Nanobody design against coenzyme PQQ synthesis protein D (PqqD)

The surface of interest on PqqD from Paenibacillaceae is a set of β-strands and their adjoining loops, where a tyrosine and several aliphatic side chains lie among acidic and basic ones. The binder is a nanobody (VHH) of 119 residues.

Target sequence: MSNINCNSVVSRTPGVVTRKEENRKFIVYNPATDEIHLLQPVAHAILKLCEYSCEVDKLASIASEEIPALGCEEGKMAVWKLLERLEQRKLVTISN

Starting nanobody: QVQLVESGGGLVQAGGSLRLSCAASGYTVSSRVNGWYRQAPGKERELVAGIGSRRGSTYYADSVKGRFTISRDNAKNTVYLQMNSLKPEDTAVYYCAALESNDRFKSYWGQGTQVTVSS

A model of the two together, with the target as the first chain:
């Protein structure tokens, strides 16, 4: 597990592609790992926000405002958990 | 023009096996992510198995893990779904699909092949 902190920088892994499925789920293909994942809408929305590199704290603030399901302060912790899961799947890169 | 033609469906008793085939034309099966989907009456279509383009890494829905195997034969330009230990809940129309990279509307689908599993 990565040592993510407020100043960590998150970037979307290059070449990752997505397709919207029925039921609002998203199939995600990572050509670097050749793995296929199925993401819920919130996880996909966060992955899309990672298209541009930014600090984790800033990303969590933007995500809480742009993704209604996340809401307020508790939403920011949900963003951190989702980022850890995306990093485990190598869909994002987090550097300190 | 991309075309996908499924075959191999049919009626089978529970516990039996079937092998579905998806003959592709208009693209090389190793150049795209390919998948098998199924749709039972009154339900939404669901991804059952997928195979990655580069190394052929596989994905399976939890409901079929250990029973279904996706594969491809590049020489025949064909994708397969080997279905073992079939259950009545596997009854559905099975569709082959090819995923286009970064294209929100380009999913190519076959006509579907019916699989019916009797108890």
């Amino acid at each position: 597990m990565s040592n993510i902190n407020c100043n960590s920088v998150v970037s979307r892994t290059p070449g990752v592609v997505t397709r919207k499925e029925e039921n609002r789920k998203f199939i995600v293909y990572n050509p670097a790992t050749d793995e296929i994942h199925l993401l819920q809408p919130v996880a996909h929305a966060i992955l899309k926000l990672c298209e541009y590199s930014c600090e984790v704290d800033k990303l969590a603030s933007i995500a809480s405002e742009e993704i209604p399901a996340l809401g307020c302060e508790e939403g920011k912790m949900a963003v951190w958990k989702l980022l850890e899961r995306l990093e485990q799947r190598k869909l994002v890169t987090i550097s300190n | 023009q991309v075309q996908l033609v499924e075959s191999g469906g049919g009626l089978v008793q529970a516990g039996g096996s079937l092998r579905l085939s998806c003959a592709a034309s208009g693209y090389t099966v190793s150049s795209r992510v390919n998948g098998w989907y199924r749709q039972a009456p009154g339900k939404e279509r669901e991804l059952v198995a997928g195979i990655g383009s580069r190394r052929g890494s596989t994905y399976y829905a939890d409901s079929v893990k250990g029973r279904f195997t996706i594969s491809r034969d590049n020489a025949k330009n064909t994708v397969y779904l080997q279905m073992n230990s079939l259950k009545p809940e596997d009854t559905a129309v099975y569709y082959c699909a090819a995923l286009e990279s970064n294209d929100r509307f380009k999913s190519y689908w076959g006509q579907g092949t019916q699989v019916t599993v009797s108890s």

Residues are numbered sequentially along each chain, without an antibody numbering scheme. The target's strands contribute Val17 through Glu21, Ile27, Tyr29, Asp34 through Ile36, and Leu38, and its loops contribute Glu22, Asn23 and Pro31 through Thr33. All structures and outcomes here are computed, and no experiment supports them.

Each design applies one or more swaps to the reference, meaning the best nanobody so far. The first reference is the starting sequence, which has no reliably predicted position on the target.

Design 1. The swaps p.Gly52Ala + p.Leu99Arg, in CDR2 and CDR3, are expected to hurt binding. They add a methyl group at one site and replace a hydrophobic side chain with a charged one at the other. Neither this nanobody nor the starting one can be placed with confidence, so contacts cannot explain the difference. The starting sequence remains the reference.

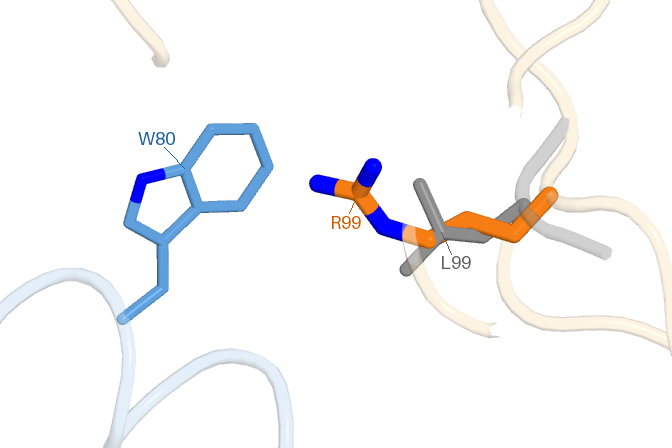
The p.Leu99Arg swap, with the old binder laid onto the new pose, showing the old side chain in gray, the new one in orange and target Trp80 in blue. Each close-up shows one of several predicted models, with close polar atoms joined by dashes; the text follows the consensus of the predictions, so the two can differ.

Design 2. With p.Arg55Phe in CDR2, computed binding goes up sharply. The nanobody now takes a defined position, with Phe55 resting against target Thr33 and Asp34 and its backbone hydrogen bonding to Asp34. Arginine might seem the natural partner for an aspartate, but a flat, less flexible ring may be better at settling this loop against the target. This design becomes the reference.

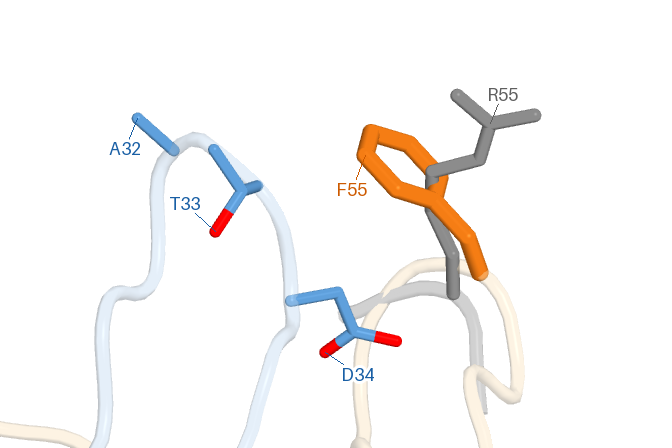
The p.Arg55Phe swap beside target Ala32, Thr33 and Asp34.

Design 3. Combining p.Gly56Tyr in CDR2 and p.Leu99Lys in CDR3 is expected to reduce affinity greatly. In the reference, the Gly56 backbone bonds to target Asp34, and Leu99 grazes target Arg19 and Ile27. The variant has no dependable placement. The loop may need glycine's small size and backbone freedom, or lysine may be repelled by Arg19, but the effects cannot be separated. Neither swap is kept.

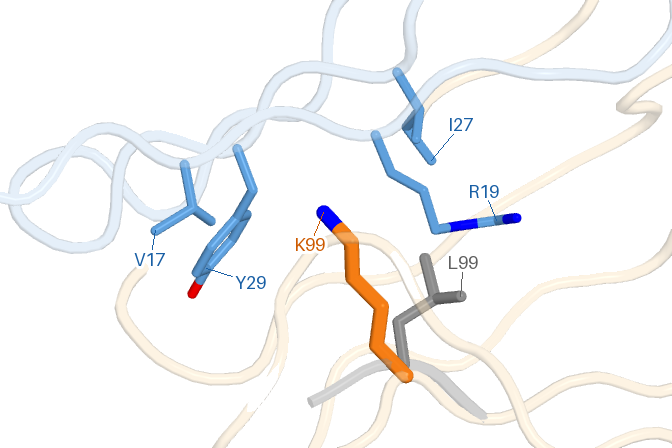
The p.Leu99Lys swap, overlaid on the earlier pose, with target Val17, Arg19, Ile27 and Tyr29.

Design 4. The CDR2 swap p.Arg54Ile leaves computed binding about level. Arg54 hydrogen bonds to the backbone of target Pro31. Isoleucine gives up that bond but still lies against target Pro31 and Asp34 and keeps the backbone bond to Asp34. This suggests that the main chain matters more here than the charged tip. The reference stays design 2.

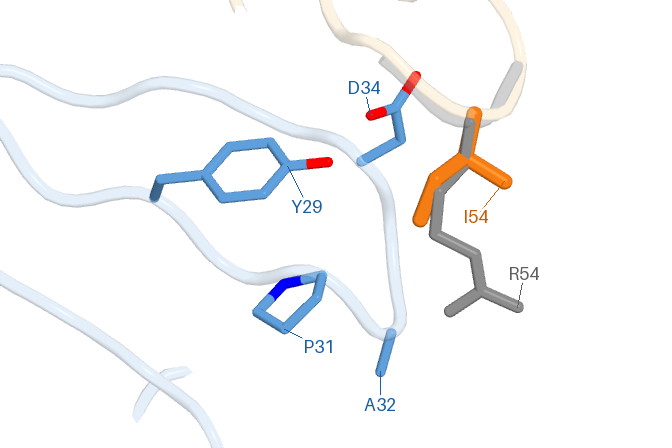
The p.Arg54Ile swap with target Tyr29, Pro31, Ala32 and Asp34.

Design 5. A nanobody carrying p.Arg54Tyr + p.Gly56Trp is expected to be a much weaker binder. Both CDR2 positions make backbone bonds to target Asp34 in the reference, and with these rings installed no trustworthy complex emerges. As in design 3, an aromatic residue replaces Gly56, so crowding there is a plausible common cause, although that position is never changed alone. Both swaps are dropped.

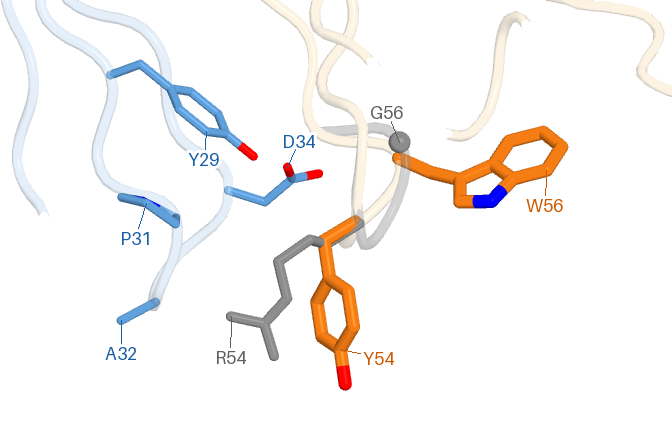
The p.Arg54Tyr + p.Gly56Trp swaps, overlaid on the earlier pose, with target Tyr29, Pro31, Ala32 and Asp34.

Design 6. In CDR3, p.Phe105Tyr + p.Ser107Phe is expected to make little difference to affinity. Phe105 lies against target Val17, Arg19 and Ile27, whereas Tyr105 retains only Val17. Position 107 exchanges a hydrogen bond to target Arg19 for packing against it. The changes may offset each other, or each may matter little in this setting. The reference is unchanged.

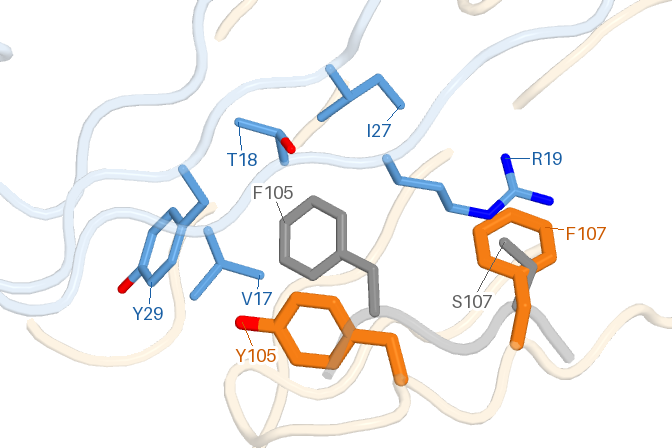
The p.Phe105Tyr + p.Ser107Phe swaps with target Val17, Thr18, Arg19, Ile27 and Tyr29.

Design 7. With p.Gly52Met + p.Tyr59Leu in CDR2, computed binding goes down steeply. In the reference, Gly52 just reaches target Tyr29, Asp34 and Ile36, while Tyr59 covers target Ile36 and Leu38. The variant's position is uncertain. Methionine may not fit where glycine sits so close to the target, and leucine may cover the hydrophobic patch less well than a ring. Neither is carried forward.

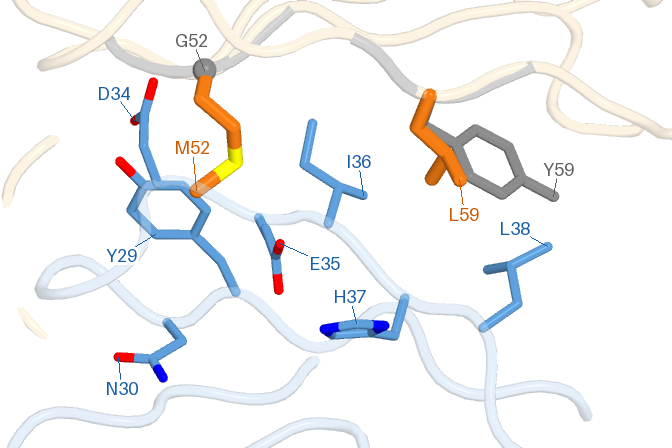
The p.Gly52Met + p.Tyr59Leu swaps, overlaid on the earlier pose, with target residues including Tyr29, Asp34, Ile36 and Leu38.

Design 8. The pair p.Gly52Arg + p.Asn102Leu, in CDR2 and CDR3, is expected to hurt binding badly. Asn102 only brushes target Val17 in the reference, and Gly52 again gives way to a long side chain next to target Tyr29, Asp34 and Ile36. No reliable arrangement is found. Together with design 7, this suggests limited room at position 52, though neither design isolates it. The pair is discarded.

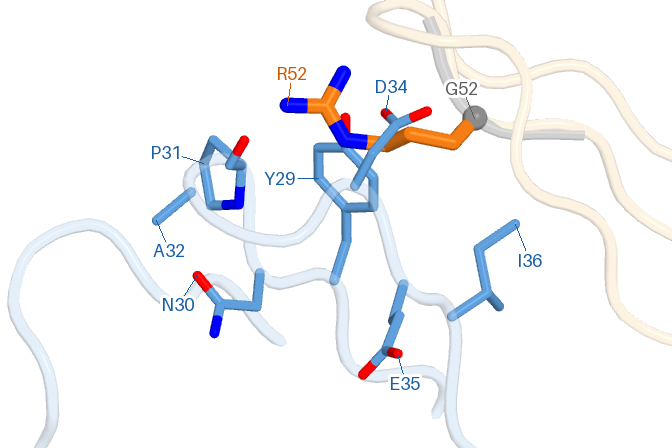
The p.Gly52Arg swap, overlaid on the earlier pose, with target residues including Tyr29, Asp34 and Ile36.

Design 9. On its own, p.Tyr59Asp in CDR2 is expected to reduce affinity greatly. The ring that covers target Ile36 and Leu38 becomes a short carboxylate, and the nanobody no longer docks convincingly. The likely reason is that aspartate offers little nonpolar surface and is costly to strip of water beside aliphatic residues. Tyr59 stays.

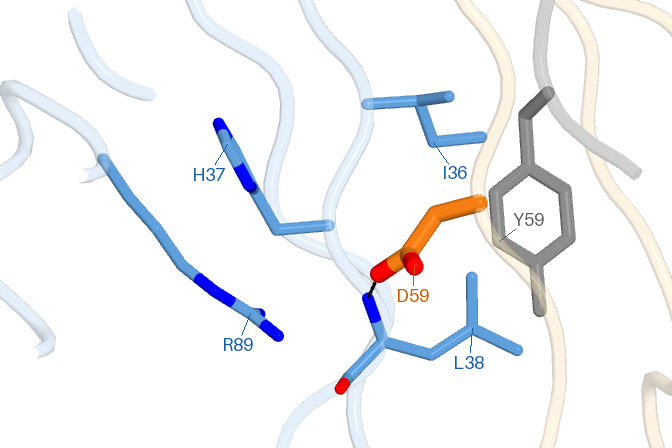
The p.Tyr59Asp swap with target Ile36, His37, Leu38 and Arg89.

Design 10. The CDR2 variant p.Arg54Ile + p.Phe55Arg is expected to be a far weaker binder. It removes the ring that rests on target Thr33 and Asp34, and its placement becomes uncertain. Because Ile54 alone is neutral in design 4, the loss points to the return of Arg55, in agreement with design 2. The reference holds.

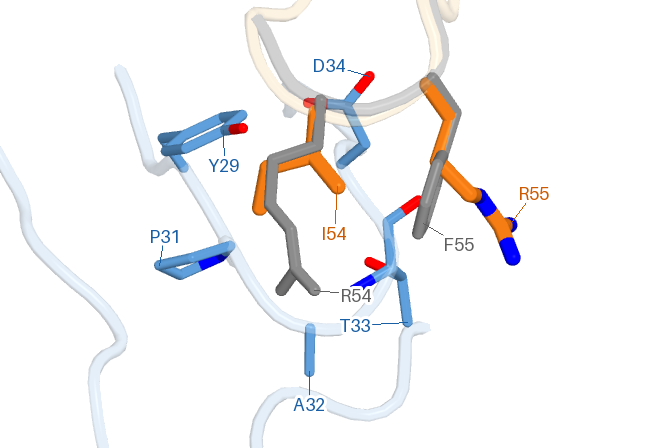
The p.Arg54Ile + p.Phe55Arg swaps, overlaid on the earlier pose, with target Tyr29 and Pro31 through Asp34.

Design 11. Together, p.Ser53Ile + p.Ser107Arg, in CDR2 and CDR3, are expected to enhance affinity. Position 53 trades a hydrogen bond to target Tyr29 for nonpolar contact with it, while keeping its backbone bond to target Asp34. Arg107 replaces serine's hydrogen bond to target Arg19 with packing, and it reaches target Glu21 to form a salt bridge. These gains apparently outweigh the nearby like charge of Arg19 and the loss of the bond from binder Arg54 to target Pro31. Neither swap can be credited alone, and both enter the new reference.

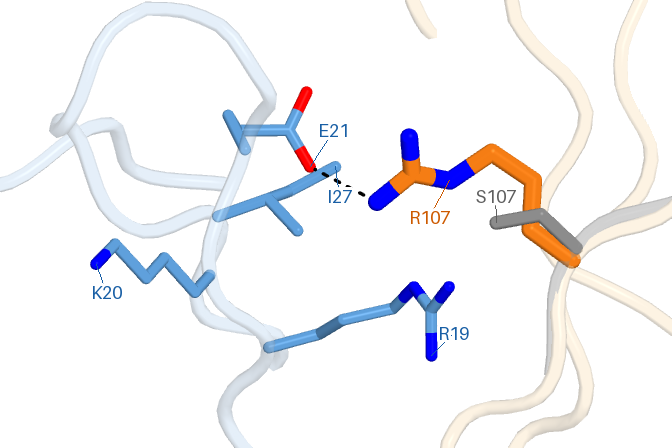
The p.Ser107Arg swap with target Arg19, Lys20, Glu21 and Ile27.

Design 12. The swaps p.Asn34His + p.Ser57Arg, in CDR1 and CDR2, are expected to help binding. Binder Asn34 has no lasting contact, whereas His34 lightly meets target Ile36. Arg57 preserves serine's packing and backbone bond with target Asp34 and adds a hydrogen bond to the backbone of target Thr33. Elsewhere, binder Arg107 gains a bond to the backbone of target Lys20, and its charge no longer sits close to that of target Arg19. Better polar pairing in both regions may explain the gain, though each swap's share is unknown. This design becomes the reference.

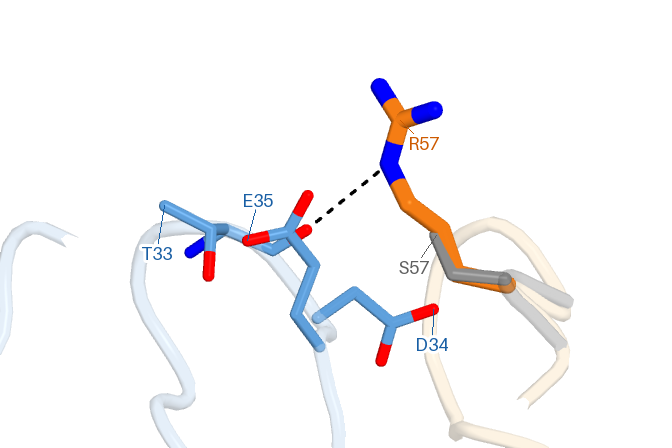
The p.Ser57Arg swap with target Thr33, Asp34 and Glu35.

Design 13. After p.Ser31Lys + p.Lys106Glu, in CDR1 and CDR3, computed binding goes down. Binder position 31 has no persistent contact before or after. Lys106 skims target Arg19, and Glu106, despite its complementary charge, does not engage it. Contact is also lost between binder Glu44 and target Glu22, and between binder Phe105 and target Tyr29. The interface may have shifted, but the contacts at the swapped sites do not show why. Design 12 remains the reference.

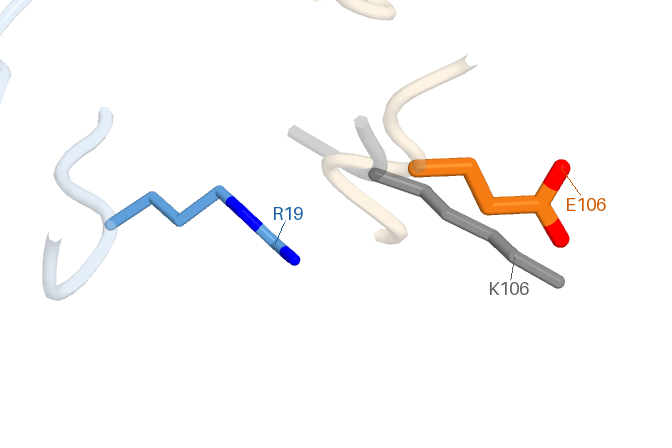
The p.Lys106Glu swap with target Arg19.

Design 14. With p.Val33Ile + p.Arg54Lys, in CDR1 and CDR2, predicted affinity is essentially unchanged. Ile33 sits on target Tyr29 and Ile36 just as valine does. In the current reference, Arg54 bonds to the backbone of target Pro31 and Ala32, while Lys54 keeps only its own backbone bond to target Asp34. Binder Arg57 picks up contact with target Glu35. As in design 4, the Arg54 side-chain bonds appear dispensable. The swaps are not adopted.

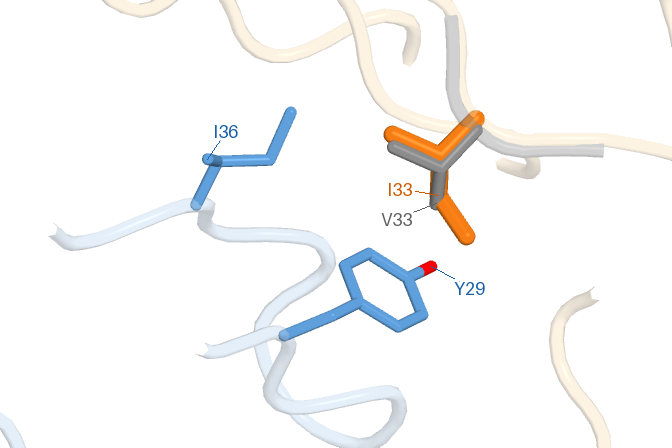
The p.Val33Ile swap with target Tyr29 and Ile36.

Design 15. Introducing p.Arg57Ser + p.Arg107Met, in CDR2 and CDR3, is expected to reduce affinity. Ser57 still holds target Asp34 but lacks the bond to target Thr33. Met107 lies along target Arg19, yet it can supply neither the salt bridge to Glu21 nor the bond to the Lys20 backbone. Binder Glu44 also loses contact with target Glu22, and binder Arg104 loses its backbone bond to Arg19. The polar end of at least one of the replaced arginines seems to matter, and both are retained.

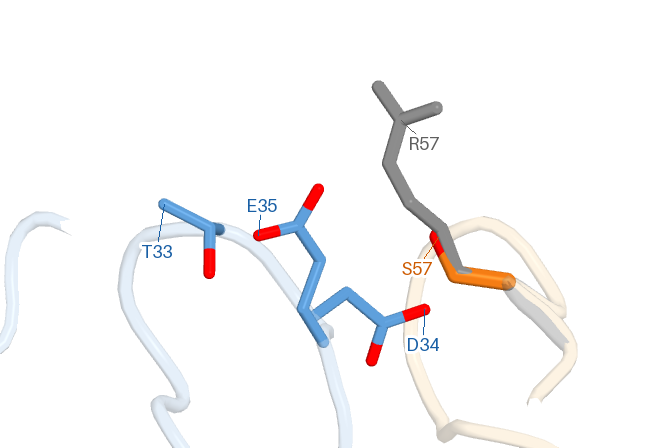
The p.Arg57Ser swap with target Thr33, Asp34 and Glu35.

Design 16. For p.Phe55Arg + p.Arg107Ser, in CDR2 and CDR3, computed binding goes down a long way. Arg55 keeps the backbone bond to target Asp34 but not the packing, and Ser107 has only a glancing contact with target Arg19, leaving Lys20 and Glu21 behind. Binder Arg57 turns from target Thr33 to a salt bridge with target Glu35, and framework Tyr37 gains a hydrogen bond to Arg19. Binder Glu44 and Arg104 lose the same contacts as in design 15. The new polar contacts apparently do not make up for what is removed, and the reference stands.

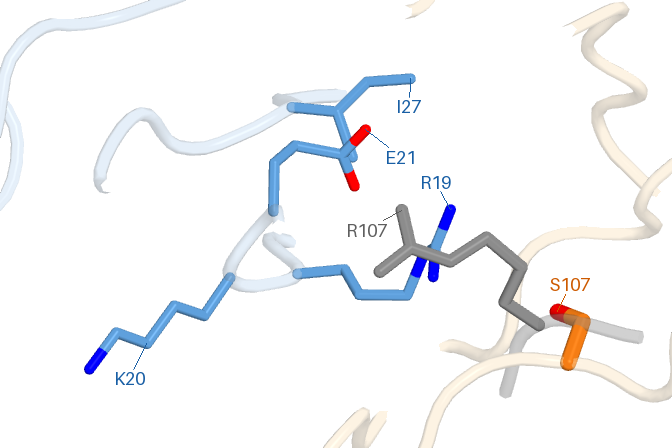
The p.Arg107Ser swap with target Arg19, Lys20, Glu21 and Ile27.

Design 17. The CDR2 pair p.Gly50Lys + p.Arg57Pro is expected to give a much weaker binder. In the reference, Gly50 just meets target Ile36, and Arg57 bonds to target Thr33 and Asp34. The variant cannot be positioned reliably. Proline lacks a backbone amide hydrogen and constrains the loop, while lysine brings bulk and charge toward a hydrophobic residue, so either could be responsible. Neither is kept.

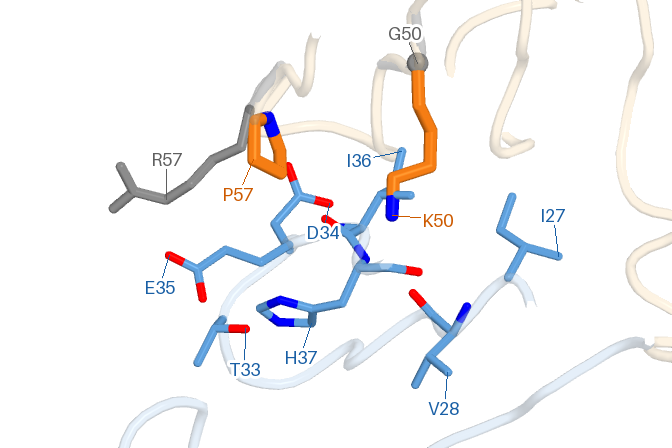
The p.Gly50Lys + p.Arg57Pro swaps, overlaid on the earlier pose, with target residues including Ile27, Thr33, Asp34 and Ile36.

The best nanobody overall is design 12, which carries p.Asn34His + p.Ser53Ile + p.Arg55Phe + p.Ser57Arg + p.Ser107Arg. Its interface is predicted with confidence, and it is expected to be a far stronger binder than the starting sequence.

Final nanobody: QVQLVESGGGLVQAGGSLRLSCAASGYTVSSRVHGWYRQAPGKERELVAGIGIRFGRTYYADSVKGRFTISRDNAKNTVYLQMNSLKPEDTAVYYCAALESNDRFKRYWGQGTQVTVSS

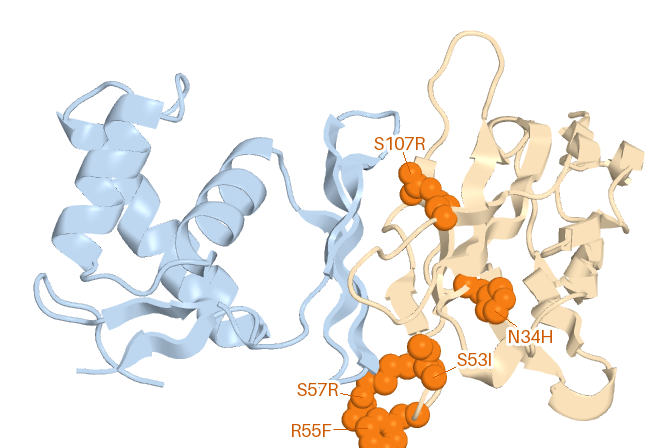
The whole final complex, with the target in pale blue, the binder in pale orange and the side chains that differ from the start as orange spheres.

The predictions favor a binder whose CDR2 backbone, from position 53 through 57, hydrogen bonds to target Asp34. Phenylalanine at 55 has the clearest support of any swap, while position 54 accepts arginine, isoleucine or lysine. The target's hydrophobic strand surface is best matched by nonpolar and aromatic side chains: binder Tyr59 on target Ile36 and Leu38, binder Ile53 on target Tyr29, and valine or isoleucine at binder position 33 on Tyr29 and Ile36. Binder Leu47, Leu99 and Phe105 extend this cover over target Ile27.

At the polar margins, the predictions favor arginine at binder position 107, reaching target Glu21 and the Lys20 backbone, and at 57, reaching the target's Thr33 backbone. The evidence for these, as for binder Ile53 and His34, comes only from paired swaps. Framework Tyr37, Glu44 and Arg45 also meet the target from Glu21 through Asn23 in the model, but they are never varied.

The predictions argue most directly against arginine at binder position 55 and aspartate at 59. Paired swaps also warn against large side chains in place of Gly50, Gly52 or Gly56, proline at 57, and positive charge at 99. A nearby opposite charge on the target is not enough to justify a swap, since neither Arg55 nor Glu106 on the binder forms a modelled salt bridge.